Design review of a nanobody against an HTH LysR-type domain-containing protein

The site on this target, an HTH LysR-type domain-containing protein from Alphaproteobacteria, posed a problem of mixed chemistry. Nonpolar side chains on its helices and loops lay among glutamates, an aspartate and arginines, so a binder had to cover greasy surface while accommodating charges of both signs.

Target sequence: MKRTHLPLNALRVYDAAARHLSFTRAADELAVTPAAVGQQIRALEDHLGVVLFRRTSKGLELTPEGCAGLDPLREGFLRFEESVAAMQAGQASDRYTIAAPREFYAEWLAPRLAQFQAGTPGVVYSIIADEDADFTEANLDLAIRLVDGPEDLEGVQLAEAMRVTVEAPQARDAWIDWPGASLPDGVLPCIKAGSAGQALSSALAGMGKTVLPLPLVETAIARGQLNALDEPQESRRAYWLVAPVPQWRSKKVKALVQFLTGG

Starting nanobody: QVQLQESGGGLVQAGGSLRLSCAASGFSEARLFLGWYRQAPGKEREFVAAIFIYGNADYADSVKGRFTISRDNAKNTVYLQMNSLKPEDTAVYYCAAMLFIGDRSGWYWGQGTQVTVSS

The predicted pose of the binder on its target:
């Protein structure tokens, strides 16, 4: 039988009637009349071509067919309850699914999310290290991207659009390149990193100098792990917090955006 | 000219509290990185705490949970609230800023204030 033809209300009534062995008590539970219970049971029996209940001198009893259906039905209703609970979990607004670059999460976002969680009871996070993850496929609430602007999405810039040349104390006299670096003219790099995060790790290890977004290095500079070698320069790309309009307007996203932007 | 002036140091018993202040002058740009550093006798200067442009803070592991850095942008002042002080916290405490303002970008340091924690 196709799911579009399952008599779901009748099956719900059957379950109640089987637990009580009384149409009157099942009706009380379901907030309907005993006549309505009887009609639903008869319709179910007619639909299936079987008898599920019989009357005896001692009252209502299940037939063998009526007993056979109960365990599968109750497992099915448990799954329906789980489905409803899952749909409602997003409405609780305490779970944030966020896509962000791995290095930006580590250096900038994680400490701030920890503060937000401490001030907002019940918050939990799902962090996806792929900043280009699709909102629908990954069920995102928010994404952070290193881009020129939000394009077709709503967004706010999270940090200064600045970058700076850095190196560790006692670093080798060498240059580290990565796809977003703007190295000086005539520089031949000894290392080609695949990402800002790999470039940062290489610089911290003393492998050379590189140009990195300021938000990735400000803590390391403050701790003396990196030295700033020049004045920070403006960058076309910045870390943008983005989302489609539906997510952007939700109370939970607004709360996090306000916290992350200071106000 | 950029100036950083610390105050609030002194002698305190172990378990006590002090609040350090750093008054910053000679700049109005909100792109400040401000921090507290300390140097005990015979040791290198070490990071204690920093407060960044967006108001977040970072702390050395040795002081986390006991010290709190904060700022008052209206007074251009940064504070270090030091609670549950230990003799190991004895040092000269320096306020420092990393400023990104045109030709004046770089590190700026205060003169330091002595904190002494007796057992």
């Amino acid at each position: 039988m196709k799911r579009t033809h399952l008599p779901l209300n009748a099956l719900r009534v059957y379950d109640a009637a089987a637990r009580h062995l009384s149409f009157t008590r099942a009706a009380d539970e379901l907030a309907v009349t005993p006549a309505a219970v009887g009609q639903q049971i008869r319709a179910l029996e007619d639909h299936l071509g079987v008898v599920l209940f019989r009357r005896t001198s001692k009252g209502l009893e299940l037939t063998p067919e009526g007993c056979a259906g109960l365990d599968p039905l109750r497992e099915g209703f448990l799954r329906f309850e789980e489905s409803v609970a899952a749909m409602q979990a997003g409405q609780a607004s305490d779970r944030y699914t966020i896509a962000a670059p791995r290095e930006f999460y580590a250096e900038w976002l994680a400490p701030r999310l920890a503060q937000f969680q401490a001030g907002t009871p019940g918050v939990v996070y799902s962090i996806i290290a792929d900043e280009d993850a699709d909102f629908t496929e990954a069920n995102l609430d928010l994404a952070i991207r290193l881009v020129d602007g939000p394009e077709d999405l709503e967004g706010v810039q999270l940090a200064e659009a600045m970058r700076v040349t850095v190196e560790a104390p006692q670093a080798r006299d060498a240059w580290i390149d990565w796809p977003g670096a703007s190295l000086p003219d005539g520089v031949l790099p000894c290392i080609k990193a695949g990402s800002a995060g790999q470039a940062l790790s290489s610089a911290l290890a003393g492998m050379g100098k590189t140009v990195l977004p300021l938000p990735l290095v400000e803590t390391a500079i403050a701790r003396g792990q990196l030295n700033a070698l020049d004045e920070p320069q403006e960058s076309r790309r910045a870390y943008w917090l983005v989302a489609p309009v539906p997510q952007w307007r939700s109370k939970k996203v607004k709360a996090l955006v306000q916290f992350l932007t200071g106000g | 000219q950029v100036q950083l002036q610390e105050s609030g140091g002194g002698l305190v018993q172990a378990g006590g509290s002090l609040r350090l202040s750093c008054a910053a002058s000679g700049f109005s740009e909100a792109r400040l990185f401000l921090g507290w550093y300390r140097q005990a006798p015979g040791k290198e200067r070490e990071f204690v705490a920093a407060i960044f442009i967006y108001g977040n803070a970072d702390y050395a592991d040795s002081v986390k949970g006991r010290f709190t850095i904060s700022r008052d942008n209206a007074k251009n002042t940064v504070y270090l609230q030091m609670n549950s002080l230990k003799p190991e916290d004895t040092a000269v405490y320096y306020c420092a800023a990393m400023l990104f303002i045109g030709d004046r970008s770089g590190w700026y340091w205060g003169q330091g204030t002595q904190v002494t924690v007796s057992s």

Nothing was measured in a lab; structures and outcomes alike were computed predictions. Residues were numbered sequentially along each chain, without an antibody numbering scheme. Each round mutated the parent, meaning the best nanobody up to that point.

In the starting model, binder F33, F47 and F52 gathered around target A222, whose backbone accepted a hydrogen bond from binder Y37. CDR2 reached target R112, E160 and R223, and F100 in CDR3 rested on target P232.

1. The first round changed D to E at position 58 in CDR2 and F to W at position 100 in CDR3. D58 had formed a salt bridge with target R223 and leaned on T219, while F100 had covered target P232. The variant scored below the parent. E58 hydrogen-bonded to target T219 but lost the bridge and approached the like charge of E218, and W100 shifted onto target A228, D230 and E231. Binder F52 also lost contact with target T219. Trading attraction for repulsion was a plausible cost, though the tryptophan may have contributed.

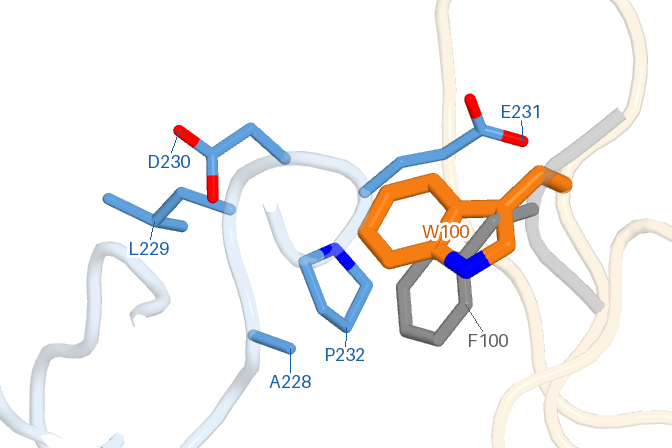
F to W at position 100 near target A228, D230, E231 and P232, with the old binder overlaid on the new pose, the old side chain in gray, the new in orange and target residues in blue. Throughout, dashed lines are the polar contacts of just the one model drawn; some don't hold up in repeat predictions, and the text doesn't count them.

2. A single CDR2 mutation changed Y to D at position 54. The tyrosine had lain against target A159 and hydrogen-bonded to the backbone of E160. This design scored above the parent and replaced it. D54 gave up those contacts for a salt bridge with target R112, which suggested that pairing with the arginine was worth more than the ring's hold on the neighboring loop.

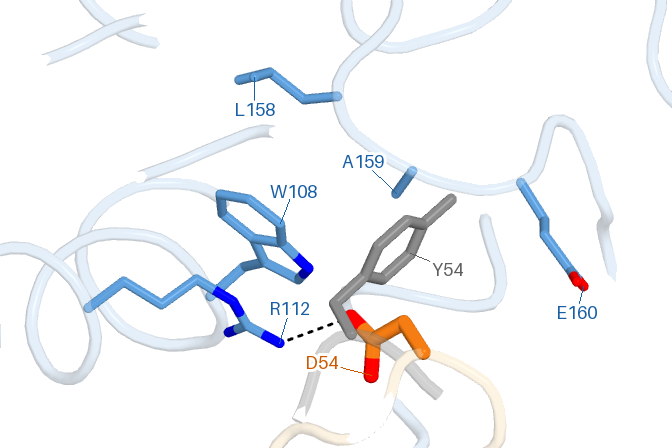
Y to D at position 54, with target W108, R112, A159 and E160.

3. Three mutations came together: N to S at position 56 and A to T at position 57 in CDR2, and G to I at position 106 in CDR3. N56 had rested against target R112, and the other two had no lasting contact. The result scored far below the parent. No reliable binding arrangement was predicted, so contacts could not explain the drop. Branched side chains at 57 or 106 might have altered the loops' shapes.

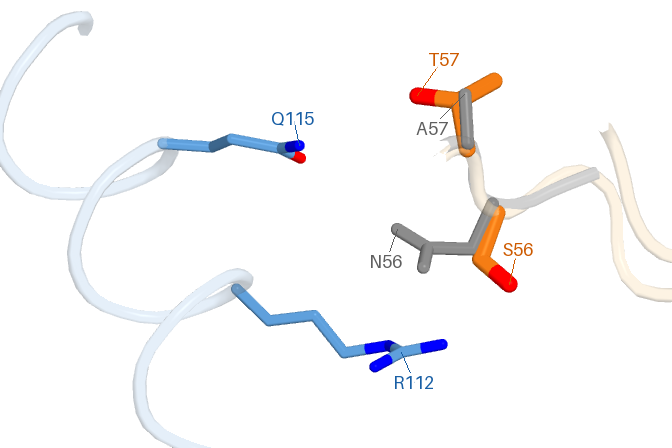
N to S at position 56 and A to T at position 57, overlaid on the parent's pose near target R112 and Q115.

4. This round changed L to R at position 32 in CDR1 and R to L at position 104 in CDR3. L32 had touched target L214 and I221, whereas R104 had no regular partner. The pair scored above the parent, and both were carried forward. R32 formed salt bridges with target E160 and E218, while L104 made no steady contact. A guanidinium group can engage two carboxylates at once, making R32 the likelier source of the gain, although this round did not separate the mutations.

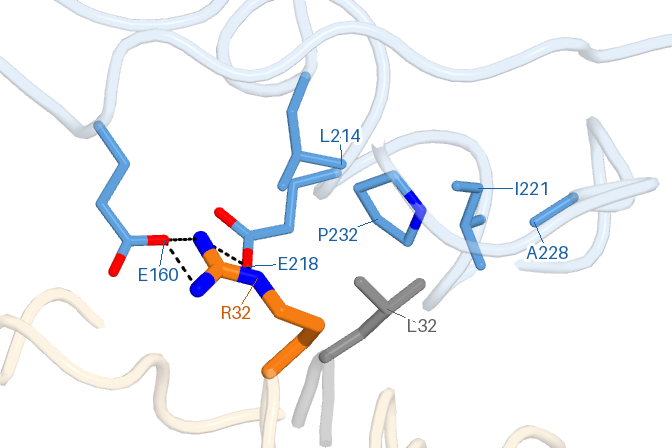
L to R at position 32, among target E160, L214, E218 and I221.

5. The mutations were R to K at position 32, F to S at position 52 and F to L at position 100. R32 had bridged target E160 and E218, F52 had covered target E218, T219 and A222, and F100 had met target A228 and P232. Together they scored far below the parent, and the complex could not be modelled with confidence. Lysine preserved the charge, but the guanidinium group and two aromatic rings were gone, and any of those losses could have mattered.

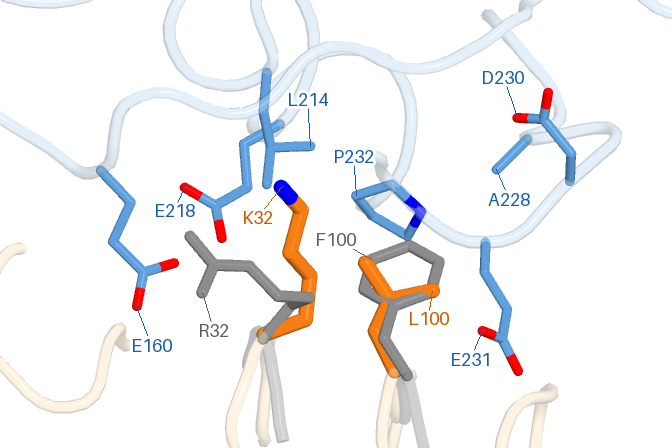
F to L at position 100 and R to K at position 32, overlaid on the parent's pose beside target E160, E218, A228 and P232.

6. Next came D to Y at position 58 with F to L at position 100. D58 had paired with target R223, and F100 had sat on target A228 and P232. The variant scored far below the parent. It had no dependable pose to inspect. Tyrosine could not supply the negative charge and leucine offered less surface than phenylalanine, so either was a possible cause. As in round 1, the two positions changed together and their effects stayed entangled.

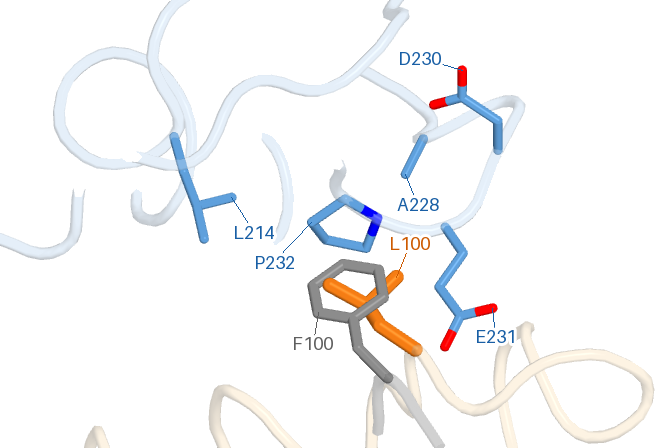
F to L at position 100, with target L214, A228, E231 and P232.

7. R to H at position 32 was combined with M to E at position 98 in CDR3. R32 had held target E160 and E218, while M98 had only grazed target I221 and A228. This combination scored far below the parent, with no trustworthy placement on the target. Histidine, shorter and mostly neutral, would probably not sustain the bridges, and glutamate would bring a charge toward nonpolar surface. Neither explanation was tested alone.

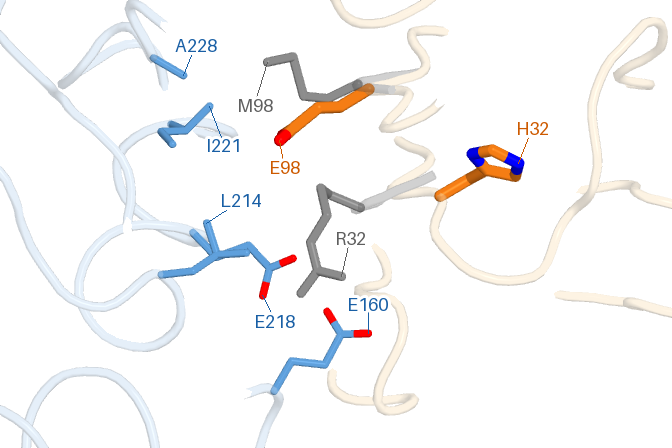
R to H at position 32 and M to E at position 98, overlaid on the parent's pose near target E160, E218, I221 and A228.

8. This round changed R to L at position 31, M to F at position 98 and D to G at position 103. R31 and D103 had no persistent contacts, and M98 had brushed target I221 and A228. Scoring above the parent, the variant became the new parent with all three mutations. F98 settled against target I221, while L31 found no partner. The backbone of G103 took over from binder G102 in hydrogen-bonding to target E231, and binder S105 gained a hydrogen bond to the backbone of target A228. Fuller nonpolar contact and removal of an acid near an acidic loop were both plausible benefits.

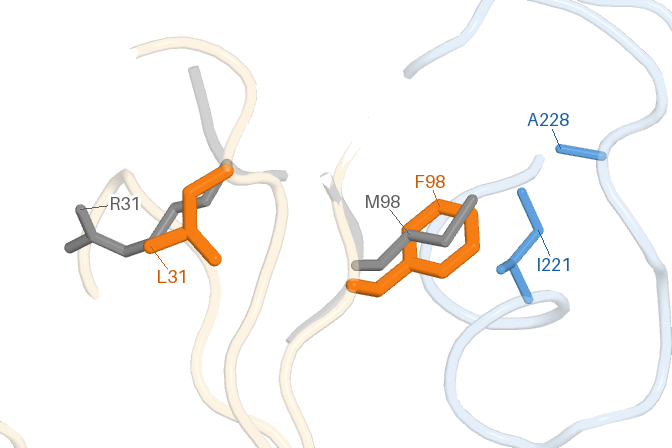
M to F at position 98 and R to L at position 31, with target I221 and A228.

9. The mutations were A to N at position 30, R to L at position 32 and N to G at position 56. A30 had no steady contact, R32 had bridged target E160 and E218, and N56 had leaned on target R112. The design scored far below the parent. N30 engaged nothing, L32 merely skimmed target L214 and P232, and G56 hardly reached target R112. Binder F52 and W107 lost target T219 and I221, respectively. New contacts, including a hydrogen bond from binder D54 to target W108, apparently could not offset these losses and the missing bridges.

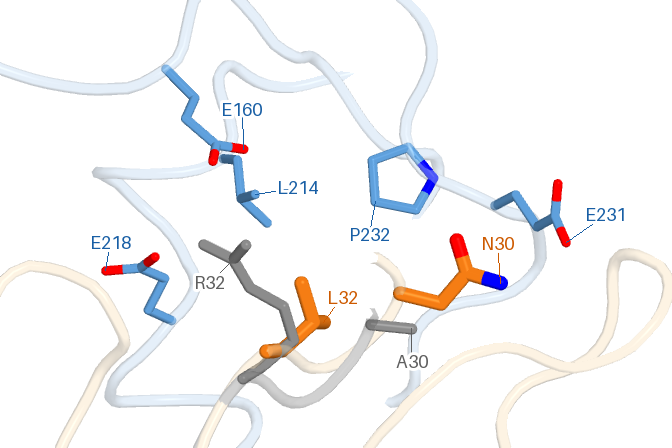
R to L at position 32 and A to N at position 30, with target E160, L214, E218 and P232.

10. The only mutation was S to A at position 105 in CDR3. The serine had touched target A228 and hydrogen-bonded to its backbone. The variant scored about level with the parent, which was retained. A105 kept the contact without the hydrogen bond, implying that the hydroxyl added little, perhaps because water could satisfy that backbone equally well.

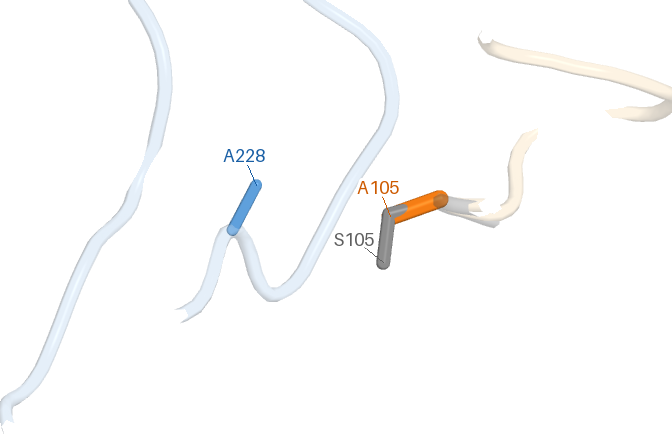
S to A at position 105, beside target A228.

11. R to L at position 32 was then made alone. The arginine had paired with target E160 and E218 and also lain against E218. This mutation scored far below the parent. L32 made nonpolar contact with target L214 and E218, and binder W107 lost target I221. The comparison isolated the value of R32, and indicated that hydrophobic contact was a poor substitute for a positive charge between the two glutamates.

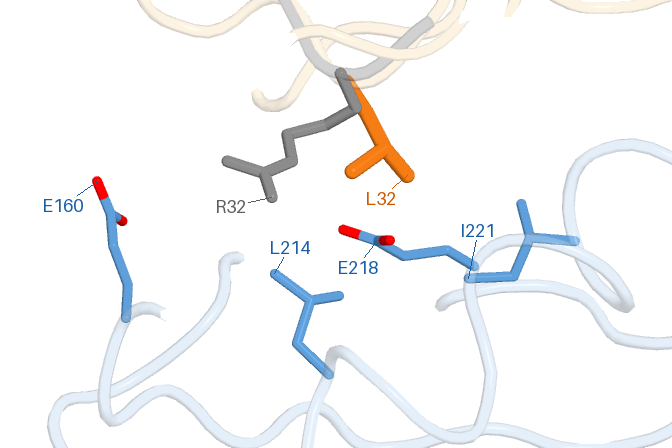
R to L at position 32, with target E160, L214, E218 and I221.

12. This round paired D to Y at position 54 with S to I at position 105. D54 had bridged to target R112, and S105 had bonded to the backbone of target A228. The pair scored below the parent. Y54 made only glancing contact with target W108, R112, A159 and E160, while I105 spread over target A228, L229 and D230. Given rounds 2 and 10, the lost salt bridge seemed more costly than the lost hydroxyl, though isoleucine's bulk was not tested separately.

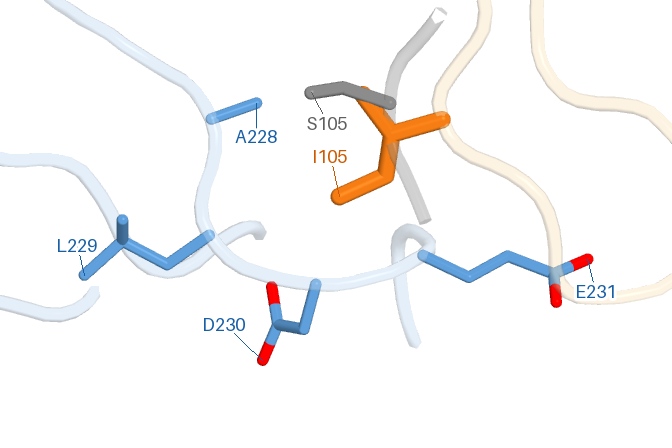
S to I at position 105, along target A228, L229, D230 and E231.

13. S to L at position 28 accompanied R to L at position 32 and N to S at position 56. S28 had no stable contact, R32 had engaged target E160 and E218, and N56 had touched target R112. The variant scored below the parent. L28 gained no partner, L32 lay on target L214 and E218, and S56 hydrogen-bonded to target R112. Binder Y37 and F98 added contacts with target A222 and A228, respectively, while binder S105 lost its hydrogen bond. The missing bridges probably drove the decline, and the added contacts may have made it milder than in round 11.

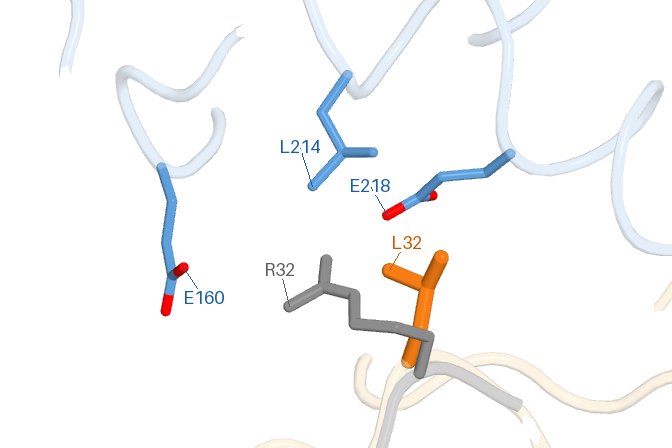
R to L at position 32, near target E160, L214 and E218.

14. One mutation changed F to K at position 52, where the ring had covered target E218, T219 and A222. It scored far below the parent. K52 scarcely reached target E218 and T219 and formed no salt bridge despite the nearby acid. This stretch of helix appeared to need a broad nonpolar face, which a flexible charged chain could not provide.

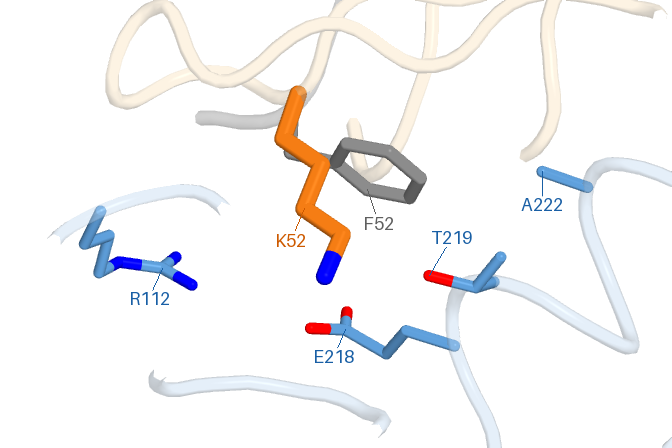
F to K at position 52, with target R112, E218, T219 and A222.

15. Two CDR3 mutations followed, F to N at position 98 and W to R at position 107. Both rings had pressed against target I221. The resulting design scored far below the parent. N98 retained only faint contact with that isoleucine, and R107 hydrogen-bonded to its backbone. A polar bond seemed unable to repay the loss of nonpolar cover, although each mutation's share remained unknown.

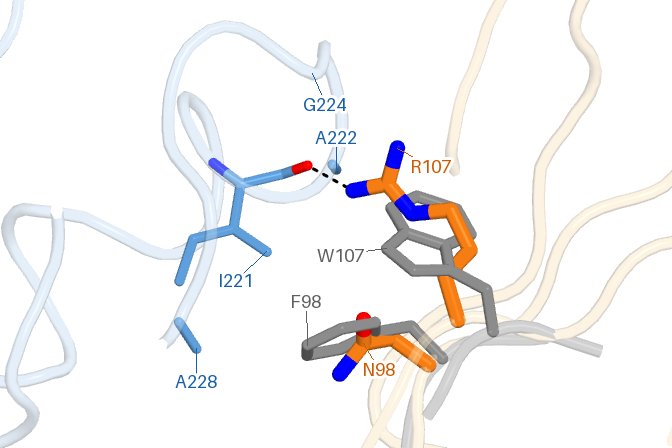
W to R at position 107 and F to N at position 98, around target I221, A222, G224 and A228.

16. This round combined R to L at position 32, N to G at position 56 and S to A at position 105. R32 had bridged target E160 and E218, N56 had met target R112, and S105 had bonded to target A228. The combination scored far below the parent and yielded no confidently predicted complex. Losing R32 had been enough for a large drop in round 11, whereas A105 alone had made little difference. Any further cost from the glycine was unresolved.

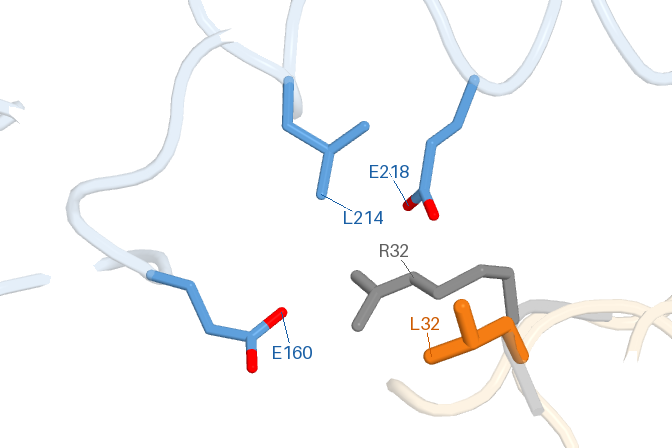
R to L at position 32, overlaid on the parent's pose beside target E160, L214 and E218.

17. The mutations were F to Y at position 33 in CDR1 and S to T at position 105. F33 had sat on target I221 and A222, and S105 had bonded to the backbone of target A228. The variant scored far below the parent. Y33 hydrogen-bonded to target E218 and kept I221 but left A222, while T105 only grazed target E231. The backbone bond to target E231 passed from binder G103 back to G102. The tyrosine hydroxyl may have drawn the ring out of its nonpolar seat, but threonine's branching could also have disturbed CDR3.

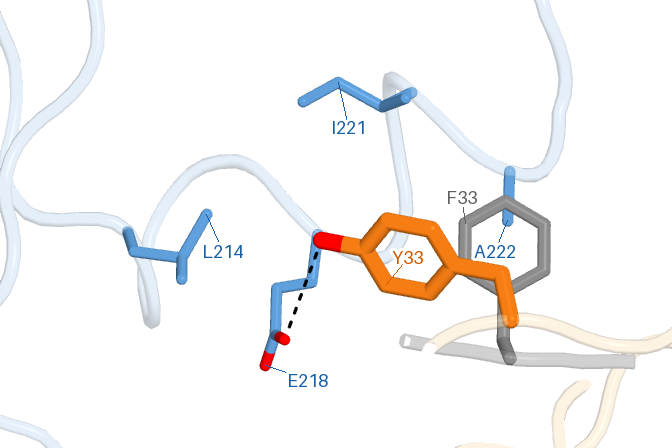
F to Y at position 33, among target L214, E218, I221 and A222.

The best design came from round 8 and scored far above the starting nanobody, with a confidently predicted interface. It carried R to L at position 31, L to R at position 32, Y to D at position 54, M to F at position 98, D to G at position 103 and R to L at position 104.

Final nanobody: QVQLQESGGGLVQAGGSLRLSCAASGFSEALRFLGWYRQAPGKEREFVAAIFIDGNADYADSVKGRFTISRDNAKNTVYLQMNSLKPEDTAVYYCAAFLFIGGLSGWYWGQGTQVTVSS

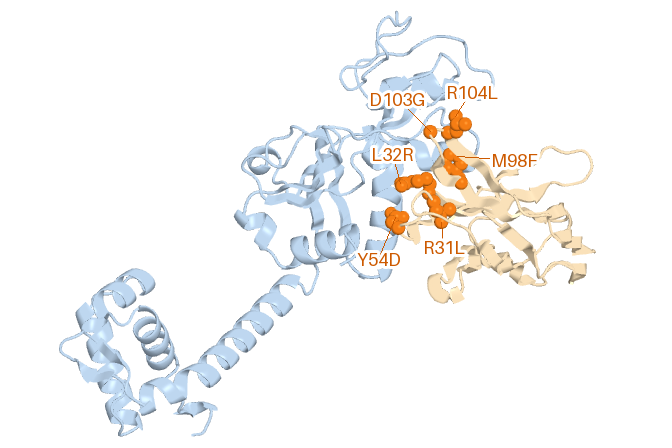
The whole final complex, with the target in pale blue, the binder in pale orange and the side chains that differ from the start as orange spheres.

The predictions favored aromatic cover over the target helix bearing I221 and A222, supplied by binder F33, F47, F52, F98 and W107, with F100 lying across target L214 and the loop around P232. Around this cover they favored matched charges: arginine at binder position 32 for target E160 and E218, aspartate at 54 for target R112, and aspartate at 58 for target R223. Hydrogen bonds from binder Y37 and the backbones of Y59 and G103 completed the modelled interface. Single mutations supported R32, F52 and D54 directly, while the other preferences rested on combined mutations or contacts alone. Position 105 accepted serine or alanine.

The predictions argued against leucine in place of R32, lysine in place of F52, and tyrosine in place of D54. With less certainty, they disfavored polar replacements for the rings over target I221, and even modest changes at binder positions 33, 58 and 100. Overall, they favored a binder that kept nonpolar rings on the helix and placed charges where they could pair directly with the target's own.